Binder variants against flagellin N-methylase

The target, flagellin N-methylase: MSLLIKETQLQRIIRKTGRNPVQCKCSLCKQQCHTPCLGTPQDILKIIEAGYKDRLAATEWYAGMIMGVIDIPVPMIQAKQEGDWCTFFKDGLCELHDSGLKPTEGKLSHHSIRIDNFKPSKSISWNVAKEWLNEENDEYILKICQAFNE

The starting minibinder: MAEVIRLAAQIRELRREISIEERFLPVYLLSRRIVRLLSDDDIDEAMHLIAELLGVDVDAEGETDDAIVHEISRKSGEAVRARDRAEQ

Predicted structure:
């Protein structure tokens, strides 16, 4: 075997979180779409390529660390929030659902995670943030930045 | 641990000294280095402590772990922005 199959950003998050892509209809999963779901660099590039660049904005996601004295800002491009809602959440539905463009956080099951203790290292959002800091994804981040610089 | 604390102090100093547009790349690179030093157990312990400091209930009824992590991140960001305004 001379070539390893490269794991996608989504596949890595599935492996690290143990979450499955699901078509869950429960109220908790539907309510996930009220606020912007976090996407990996690959998710965001696909949304840009589909023509939705104007619905995205630069933001910082914060991983608060160690005794509250260490903050780790994670720069990202994510869906805008318009008032109390994600820009893609219209009339109780996510505009990205039927096109398969939902960000990773919108694709994976949330309700299966309360096992014993709060486990933030297994959260989807933390693992998405790690993809934005992963040097293997720099090519995606550069393409995203180029798209916003015209 | 000592490396993580030192790098975090560098991030805070850069945010104080550099405008928002100029701080992006240096902060990004320091965040990358810090995260590579942390294990899953480190993150779990840190997020528990931060939740307590921010008044986030990790056992809130009807909330997923993901919703709780989002709340921690949101409140952390509010605290950082309030600190930055006070230092201007």
């Amino acid at each position: 075997m001379s070539l390893l199959i490269k794991e996608t950003q989504l596949q890595r998050i599935i492996r690290k979180t143990g979450r499955n892509p699901v078509q869950c209809k429960c109220s908790l999963c539907k309510q996930q779409c009220h606020t912007p779901c976090l996407g990996t660099p690959q998710d965001i590039l696909k949304i840009i390529e589909a023509g939705y660049k104007d619905r995205l904005a630069a933001t910082e996601w914060y991983a608060g660390m160690i005794m509250g004295v260490i903050d780790i800002p994670v720069p990202m491009i994510q869906a805008k929030q318009e008032g109390d809602w994600c820009t893609f959440f219209k009339d109780g539905l996510c505009e990205l659902h039927d096109s398969g463009l939902k960000p990773t956080e919108g694709k994976l099951s949330h309700h299966s995670i309360r096992i014993d203790n709060f486990k933030p290292s297994k959260s989807i959002s933390w693992n998405v943030a790690k993809e934005w800091l992963n040097e293997e994804n720099d090519e995606y981040i550069l393409k995203i930045c180029q798209a916003f610089n015209e | 641990m000592a490396e993580v604390i030192r790098l975090a102090a560098q991030i805070r100093e850069l945010r104080r000294e550099i405008s928002i547009e100029e701080r992006f790349l240096p902060v990004y690179l320091l965040s990358r280095r810090i995260v590579r030093l942390l294990s899953d157990d480190d993150i779990d312990e840190a997020m528990h402590l931060i939740a307590e400091l921010l008044g986030v209930d990790v056992d809130a009824e009807g909330e997923t772990d993901d919703a709780i992590v989002h709340e921690i991140s949101r409140k952390s960001g509010e605290a950082v922005r309030a600190r930055d305004r006070a230092e201007q």

All structures and binding effects described here were computed rather than measured.

The R23Y/D65W variant was set against the starting design, and its predicted binding was about the same. The binder's Tyr23 made a hydrogen bond to target Glu60, which the arginine had only grazed. Binder Trp65 gave up the aspartate's salt bridge to target Arg114 and spread over Ile113, Ile115, Asn117, Phe118 and Lys119 of the target. The added packing may have offset the lost charge pair. Neither swap was kept.

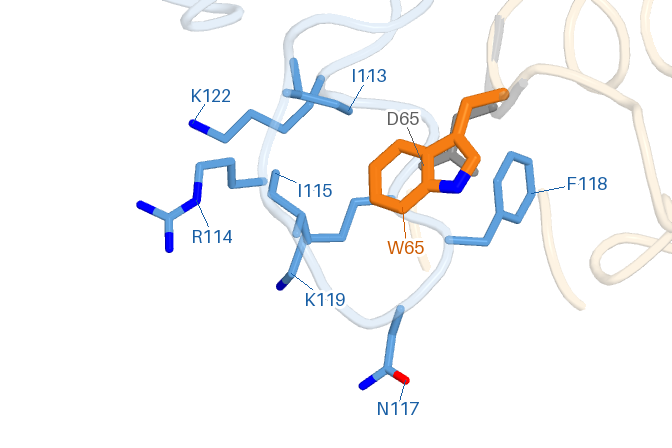
D65W, with the old side chain in gray, the new one in orange, and target residues including Arg114 and Phe118 in blue. The close-ups each come from a single predicted structure, whose polar contacts are dashed; some don't hold up in repeat predictions, and the text doesn't count them.

The R23E/D40Q variant lost a great deal of predicted affinity. In the starting design, binder Arg23 lay near target Glu60, and Asp40 in the binder's third helix rested on target Ser121. A glutamate near Glu60 could be repelled, but the variant could not be placed reliably on the target, so there were no new contacts against which to check that idea.

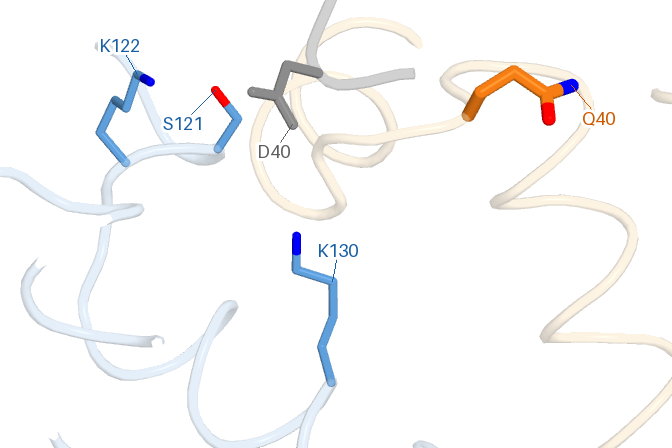
D40Q, laid onto the earlier design's pose, beside target Ser121, Lys122 and Lys130.

With A8M/D59P applied, predicted binding was reduced. Ala8 in the binder's first helix had just reached target Ile70, and Asp59 in a binder loop had just reached target Arg114. Neither replacement held a lasting contact. Elsewhere, the salt bridge from binder Arg15 to target Glu60 disappeared, but the local contacts did little to explain the decline.

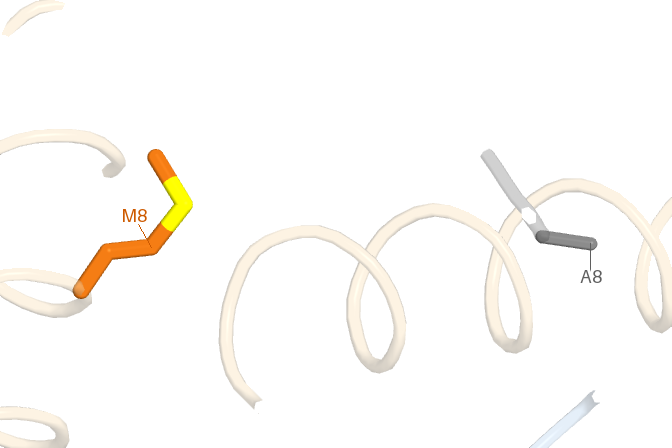
A8M, with the old binder laid onto the new pose and no target residue near enough to draw.

With the starting design as the baseline, R23N/S76T raised the predicted affinity. In the binder's fourth helix, Thr76 packed against target Tyr62, which the smaller serine had only brushed. Binder Asn23 made no stable contact, but nearby Ile18 of the binder settled onto target Glu60 and Pro75, and binder Ile20 onto target Ile77. Either the added methyl group or this closer seating could have helped. Both swaps were carried forward in the best design so far.

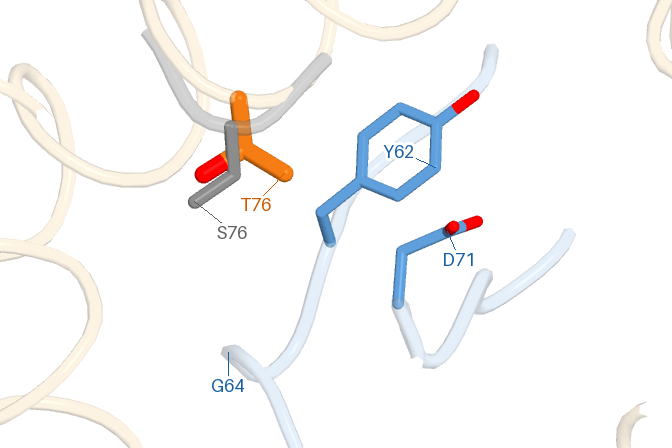
S76T beside target Tyr62, Gly64 and Asp71.

The V69W/H70Y variant was expected to bind far less tightly than the best design so far. Both positions lie in the binder's fourth helix, where Val69 had fitted among target Trp61, Phe118 and Pro120. The tryptophan reached target Trp126 but left Phe118. Binder His70 had lain against target Leu38 and hydrogen-bonded to target Glu105 and Ser125, whereas the tyrosine found no consistent partner. This face of the helix probably had too little room for the two larger rings together.

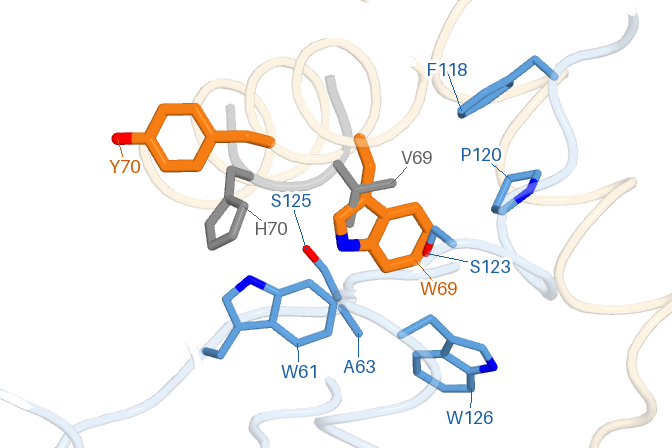
V69W/H70Y among target residues including Trp61, Phe118, Pro120 and Trp126.

The A8L/L53F variant was compared with the best design so far, and its computed binding was inferior. Binder Leu8 touched target Ile70, as the alanine already did in this design. In the binder's third helix, Phe53 exchanged a marginal contact with target Gly68 for an equally marginal one with target Met65. The extra bulk thus found no substantial new partner, and binder Leu25 came away from target Leu142.

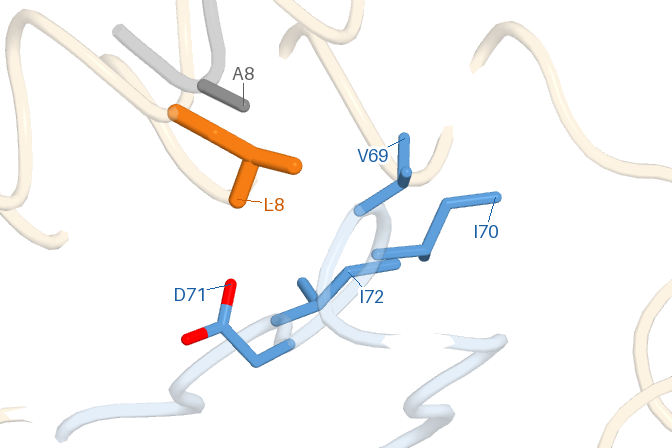
A8L near target Val69, Ile70, Asp71 and Ile72.

The I5V/D44L variant lost modelled affinity. Asp44, in the binder's third helix, had hydrogen-bonded to both the backbone and the side chain of target Ser121. Leucine still lay against target Pro120 and Ser121, but its side chain cannot accept such bonds. That loss is a plausible cause, although binder position 5 also changed partners, from target Met67 to Ile70.

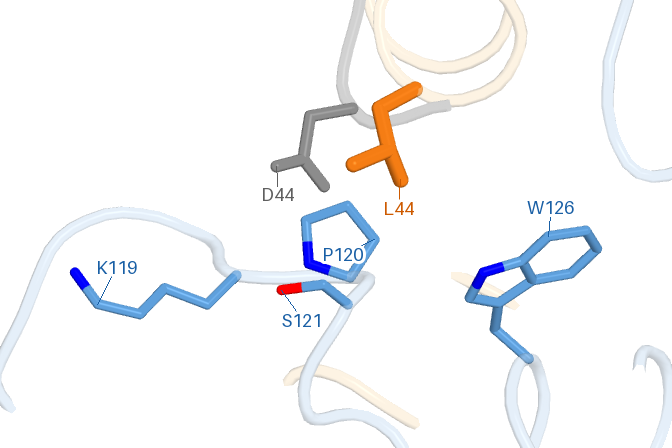
D44L beside target Lys119, Pro120, Ser121 and Trp126.

With D40N/M47I/S73V in place, binding was predicted to weaken. Binder Asn40 added a hydrogen bond to target Lys130, but the other swaps removed contacts. Met47 in the binder's third helix had spanned target Trp61, Ala63 and Pro120, and the shorter, branched isoleucine reached only Pro120. Binder Val73 stayed on target Trp61 without the serine's hydrogen bond to the backbone of target Tyr62. These losses apparently outweighed the gain.

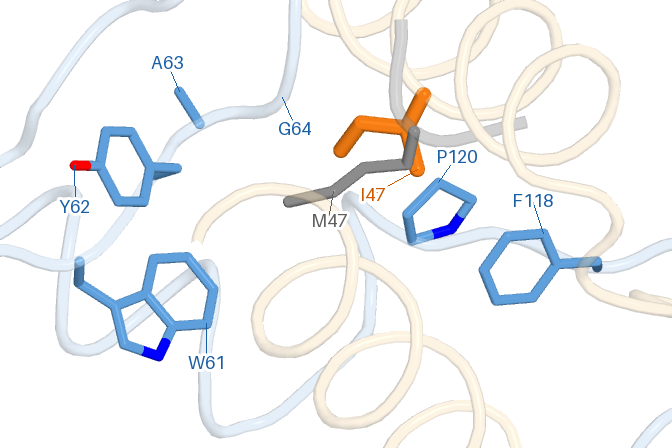
M47I among target residues including Trp61, Ala63 and Pro120.

Relative to the best design so far, S31V/M47L lowered the computed affinity. Ser31, in the binder's second helix, had hydrogen-bonded to the backbone of target Pro73, and valine replaced that bond with packing against target Pro75 and Leu133. Binder Leu47 touched target Gly64 and Pro120 but let go of Trp61 and Ala63. Again a serine hydroxyl and the methionine's reach had been removed together, so their costs could not be separated.

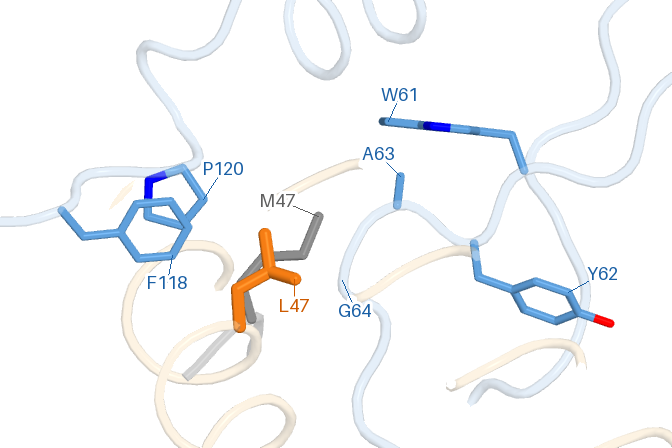
M47L near target Trp61, Ala63, Gly64 and Pro120.

The I5H/D65V variant was expected to bind less tightly than the best design so far. Asp65, at the start of the binder's fourth helix, had paired with target Arg114 and hydrogen-bonded to the backbone of target Lys119. Valine offered only nonpolar contact with target Ile115 and Phe118, perhaps too little to compensate in the way the larger tryptophan may have done. Binder position 5 also shifted from target Met67 to Val69.

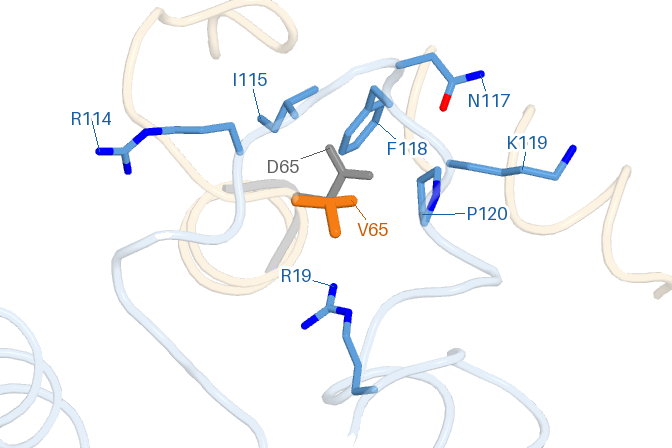
D65V beside target Arg114, Ile115, Phe118 and Lys119.

The L25I/I50V/G77K variant was set against the best design so far, and its predicted binding was superior. In the binder's fourth helix, Lys77 lay along target Tyr62 and hydrogen-bonded to target Thr59, using both its aliphatic stem and its polar tip where glycine had offered almost nothing. In the third helix, binder Val50 contacted target Gly64 as well as Met65. Binder Ile25, however, largely withdrew from target Leu142 and Cys145. The lysine and the smaller residue at 50 are both plausible contributors, and all three swaps were carried forward.

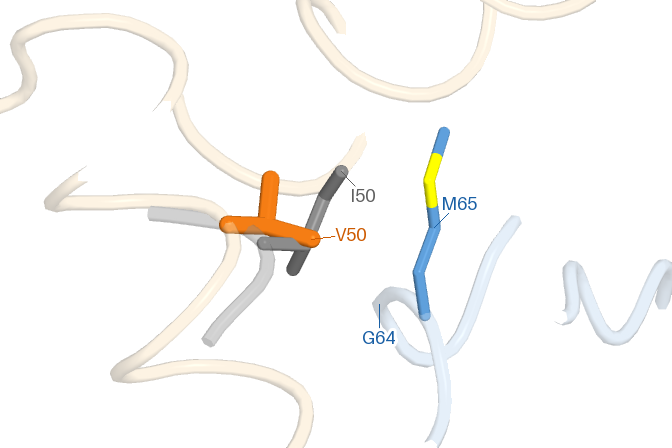
I50V against target Gly64 and Met65.

The I20K/I68V variant lost predicted affinity. From a binder loop, Ile20 had covered a hydrophobic patch formed by target Ala58, Ile77, Cys145 and Phe148. Lysine did not settle there, presumably because burying its charge was unfavorable. Binder Val68 retained the contact with target Phe118, which makes position 20 the likelier cause, though it was not tested alone.

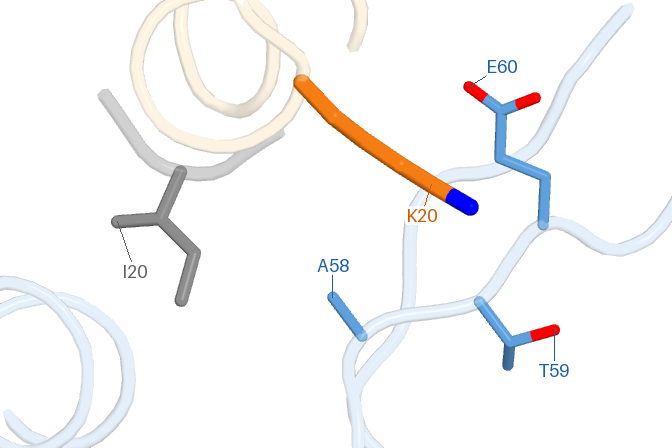
I20K, with the old binder laid onto the new pose, near target Ala58, Thr59 and Glu60.

With I20P/V50A applied, modelled binding was enhanced. Binder Pro20 kept target Ala58 and Phe148 while releasing Ile77 and Cys145, and its ring may have stiffened the loop. Binder Ala50 still met target Gly64 and Met65, and one turn away, binder Ala46 gained a backbone-to-backbone hydrogen bond with that same Met65. A smaller side chain may have let the third helix approach this target loop more closely. The pair became part of the best design so far.

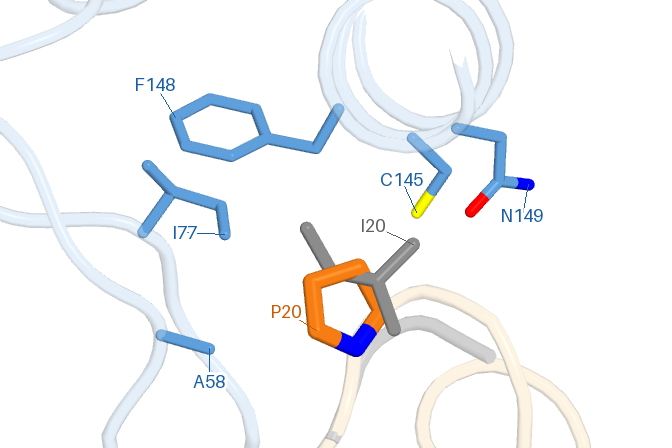
I20P beside target Ala58, Ile77, Cys145 and Phe148.

Against that new baseline, R32V/R36V/D65I sharply lowered the predicted affinity. In the binder's second helix, Arg32 had formed salt bridges with target Glu135 and Asp138, and Arg36 with Glu135. Binder Asp65 had paired with target Arg114. Nonpolar replacements cannot supply any of this charge complementarity, which probably mattered, but the variant gave no dependable bound structure to inspect.

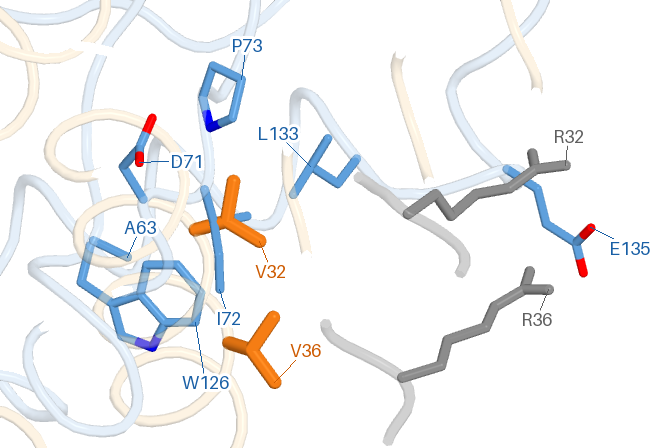
R32V/R36V, laid onto the earlier design's pose, with target residues including Leu133 and Glu135.

The Y28R/M47F variant was expected to bind about as well as the best design so far. Tyr28 in the binder's second helix had rested on target Trp132, Leu133 and Ile141 and hydrogen-bonded to target Asp138. Arginine did a similar job, laying its stem on Leu133 and Ile141 and forming a salt bridge with Asp138. Binder Phe47 kept the methionine's partners and added target Trp61, suggesting that it had the reach that isoleucine and leucine lacked. Neither swap was retained.

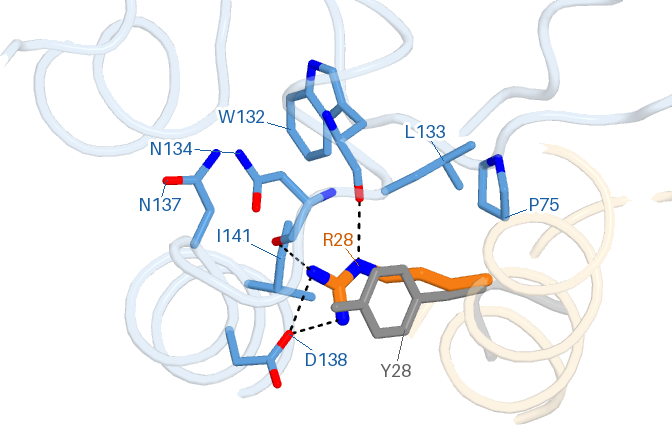
Y28R among target Trp132, Leu133, Asp138 and Ile141.

When the D42V/L53S/K77V variant was compared with the best design so far, its computed binding was inferior. Binder Val77 stayed on target Tyr62 but lost the lysine's hydrogen bond to target Thr59 and its contact with Glu60. Binder Ser53 gave up the leucine's packing against target Gly68, while binder position 42 had scarcely been engaged to begin with. The shortening at 77, at 53 or at both seems the likeliest explanation.

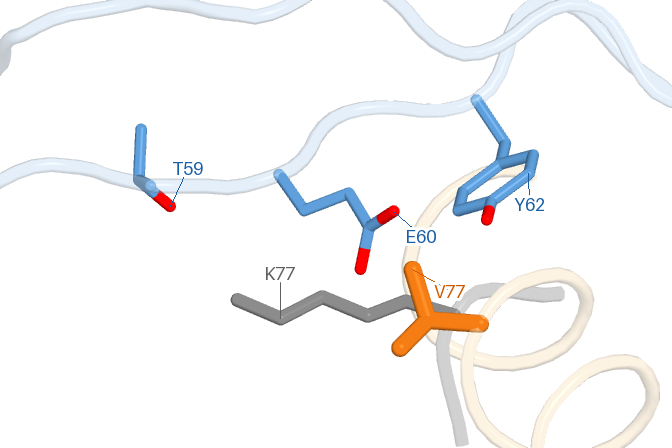
K77V beside target Thr59, Glu60 and Tyr62.

The E21P/Y28F variant roughly kept its predicted affinity. Binder Phe28 lost the hydrogen bond to target Asp138, but its ring remained on target Trp132, Leu133 and Ile141 and also met Pro75. This suggests that packing mattered more here than the hydroxyl did. Position 21, in a binder loop, had little contact with the target before or after. These swaps were not carried forward.

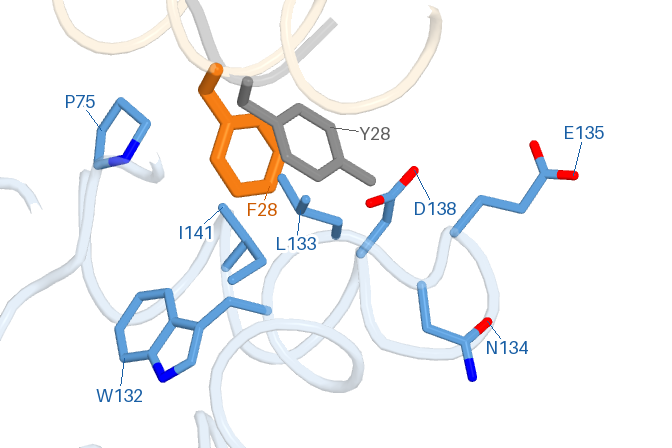
Y28F among target Pro75, Trp132, Leu133, Asp138 and Ile141.

With R32H/D65W applied, predicted binding was reduced. Binder His32 hydrogen-bonded to the backbone of target Leu133 and touched target Glu135, but the arginine's salt bridges to Glu135 and Asp138 were gone. Binder Trp65 again traded target Arg114 for packing along the neighboring stretch. Since D65W had been tolerated earlier, suspicion falls on R32H, although that earlier variant had a different background and companion swap.

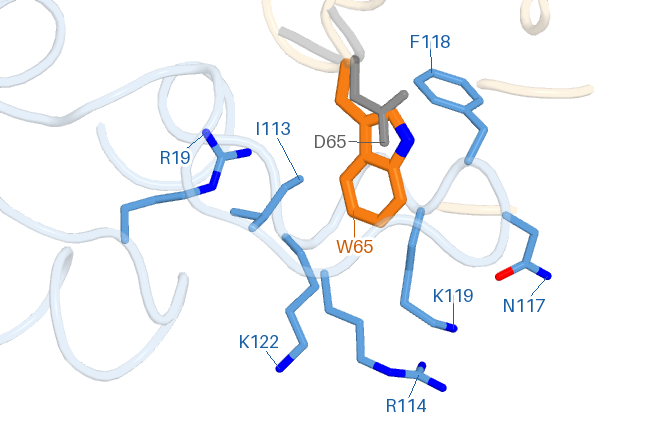
D65W near target Ile113, Arg114, Asn117, Phe118 and Lys119.

With the best design so far as the baseline, P20I/R36G left the computed affinity about level. Binder Ile20 regained target Ile77 and Cys145, while binder Gly36 lost the salt bridge to target Glu135. The effects may have cancelled, or both may have been small. Either way, neither Pro20 nor Arg36 looked indispensable to the binder, and the design was left unchanged.

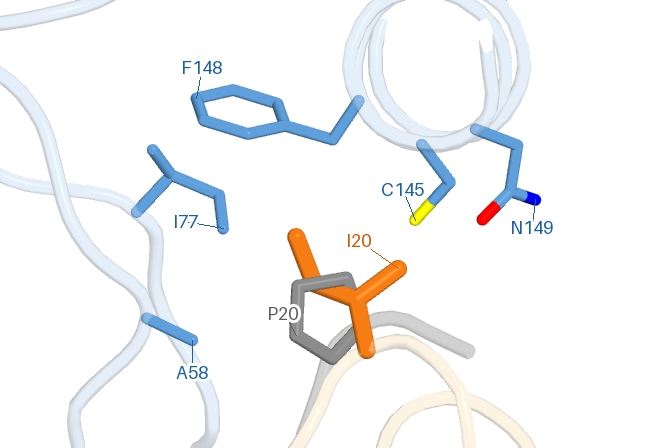
P20I beside target Ala58, Ile77, Cys145 and Phe148.

The best design overall carried I20P/R23N/L25I/I50A/S76T/G77K. It was predicted to bind far better than the starting design, with a confidently modelled interface.

Its sequence: MAEVIRLAAQIRELRREISPEENFIPVYLLSRRIVRLLSDDDIDEAMHLAAELLGVDVDAEGETDDAIVHEISRKTKEAVRARDRAEQ

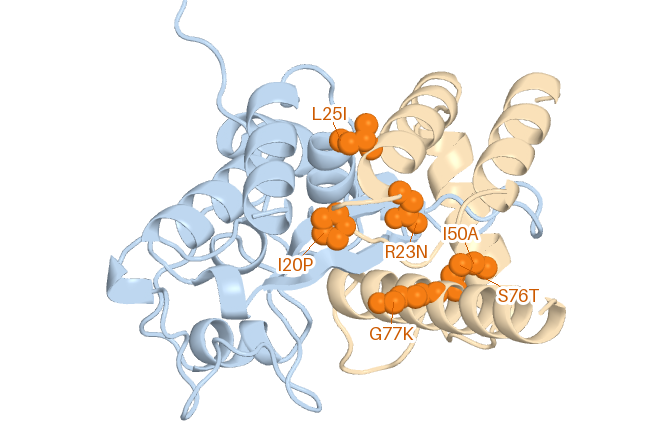
The whole final complex, with the target in pale blue, the binder in pale orange and the side chains that differ from the start as orange spheres.

Taken together, the predictions favor a binder whose second, third and fourth helices combine close packing with well-placed polar groups, though every variant changed several residues and individual roles remain inferences. On the second helix, they favor Arg32 facing target Glu135 and Asp138, Ser31 for the backbone of target Pro73, and a ring or long side chain at 28 over target Leu133 and Ile141. The preceding binder loop suits a nonpolar residue at 20, either proline or isoleucine. On the third helix, they favor Asp44 for target Ser121, methionine or phenylalanine at 47, and a small residue at 50 against target Gly64 and Met65.

On the binder's fourth helix, the predictions favor Asp65 opposite target Arg114, a compact Val69, and the hydrogen bonds of His70 and Ser73, with Thr76 and Lys77 lying against target Tyr62. They argue against enlarging binder positions 69 and 70 together, putting a charge at 20, using shorter branched side chains at 47, and replacing several salt bridges or the hydrogen bonds at 31, 44 and 73 with plain hydrophobic contact.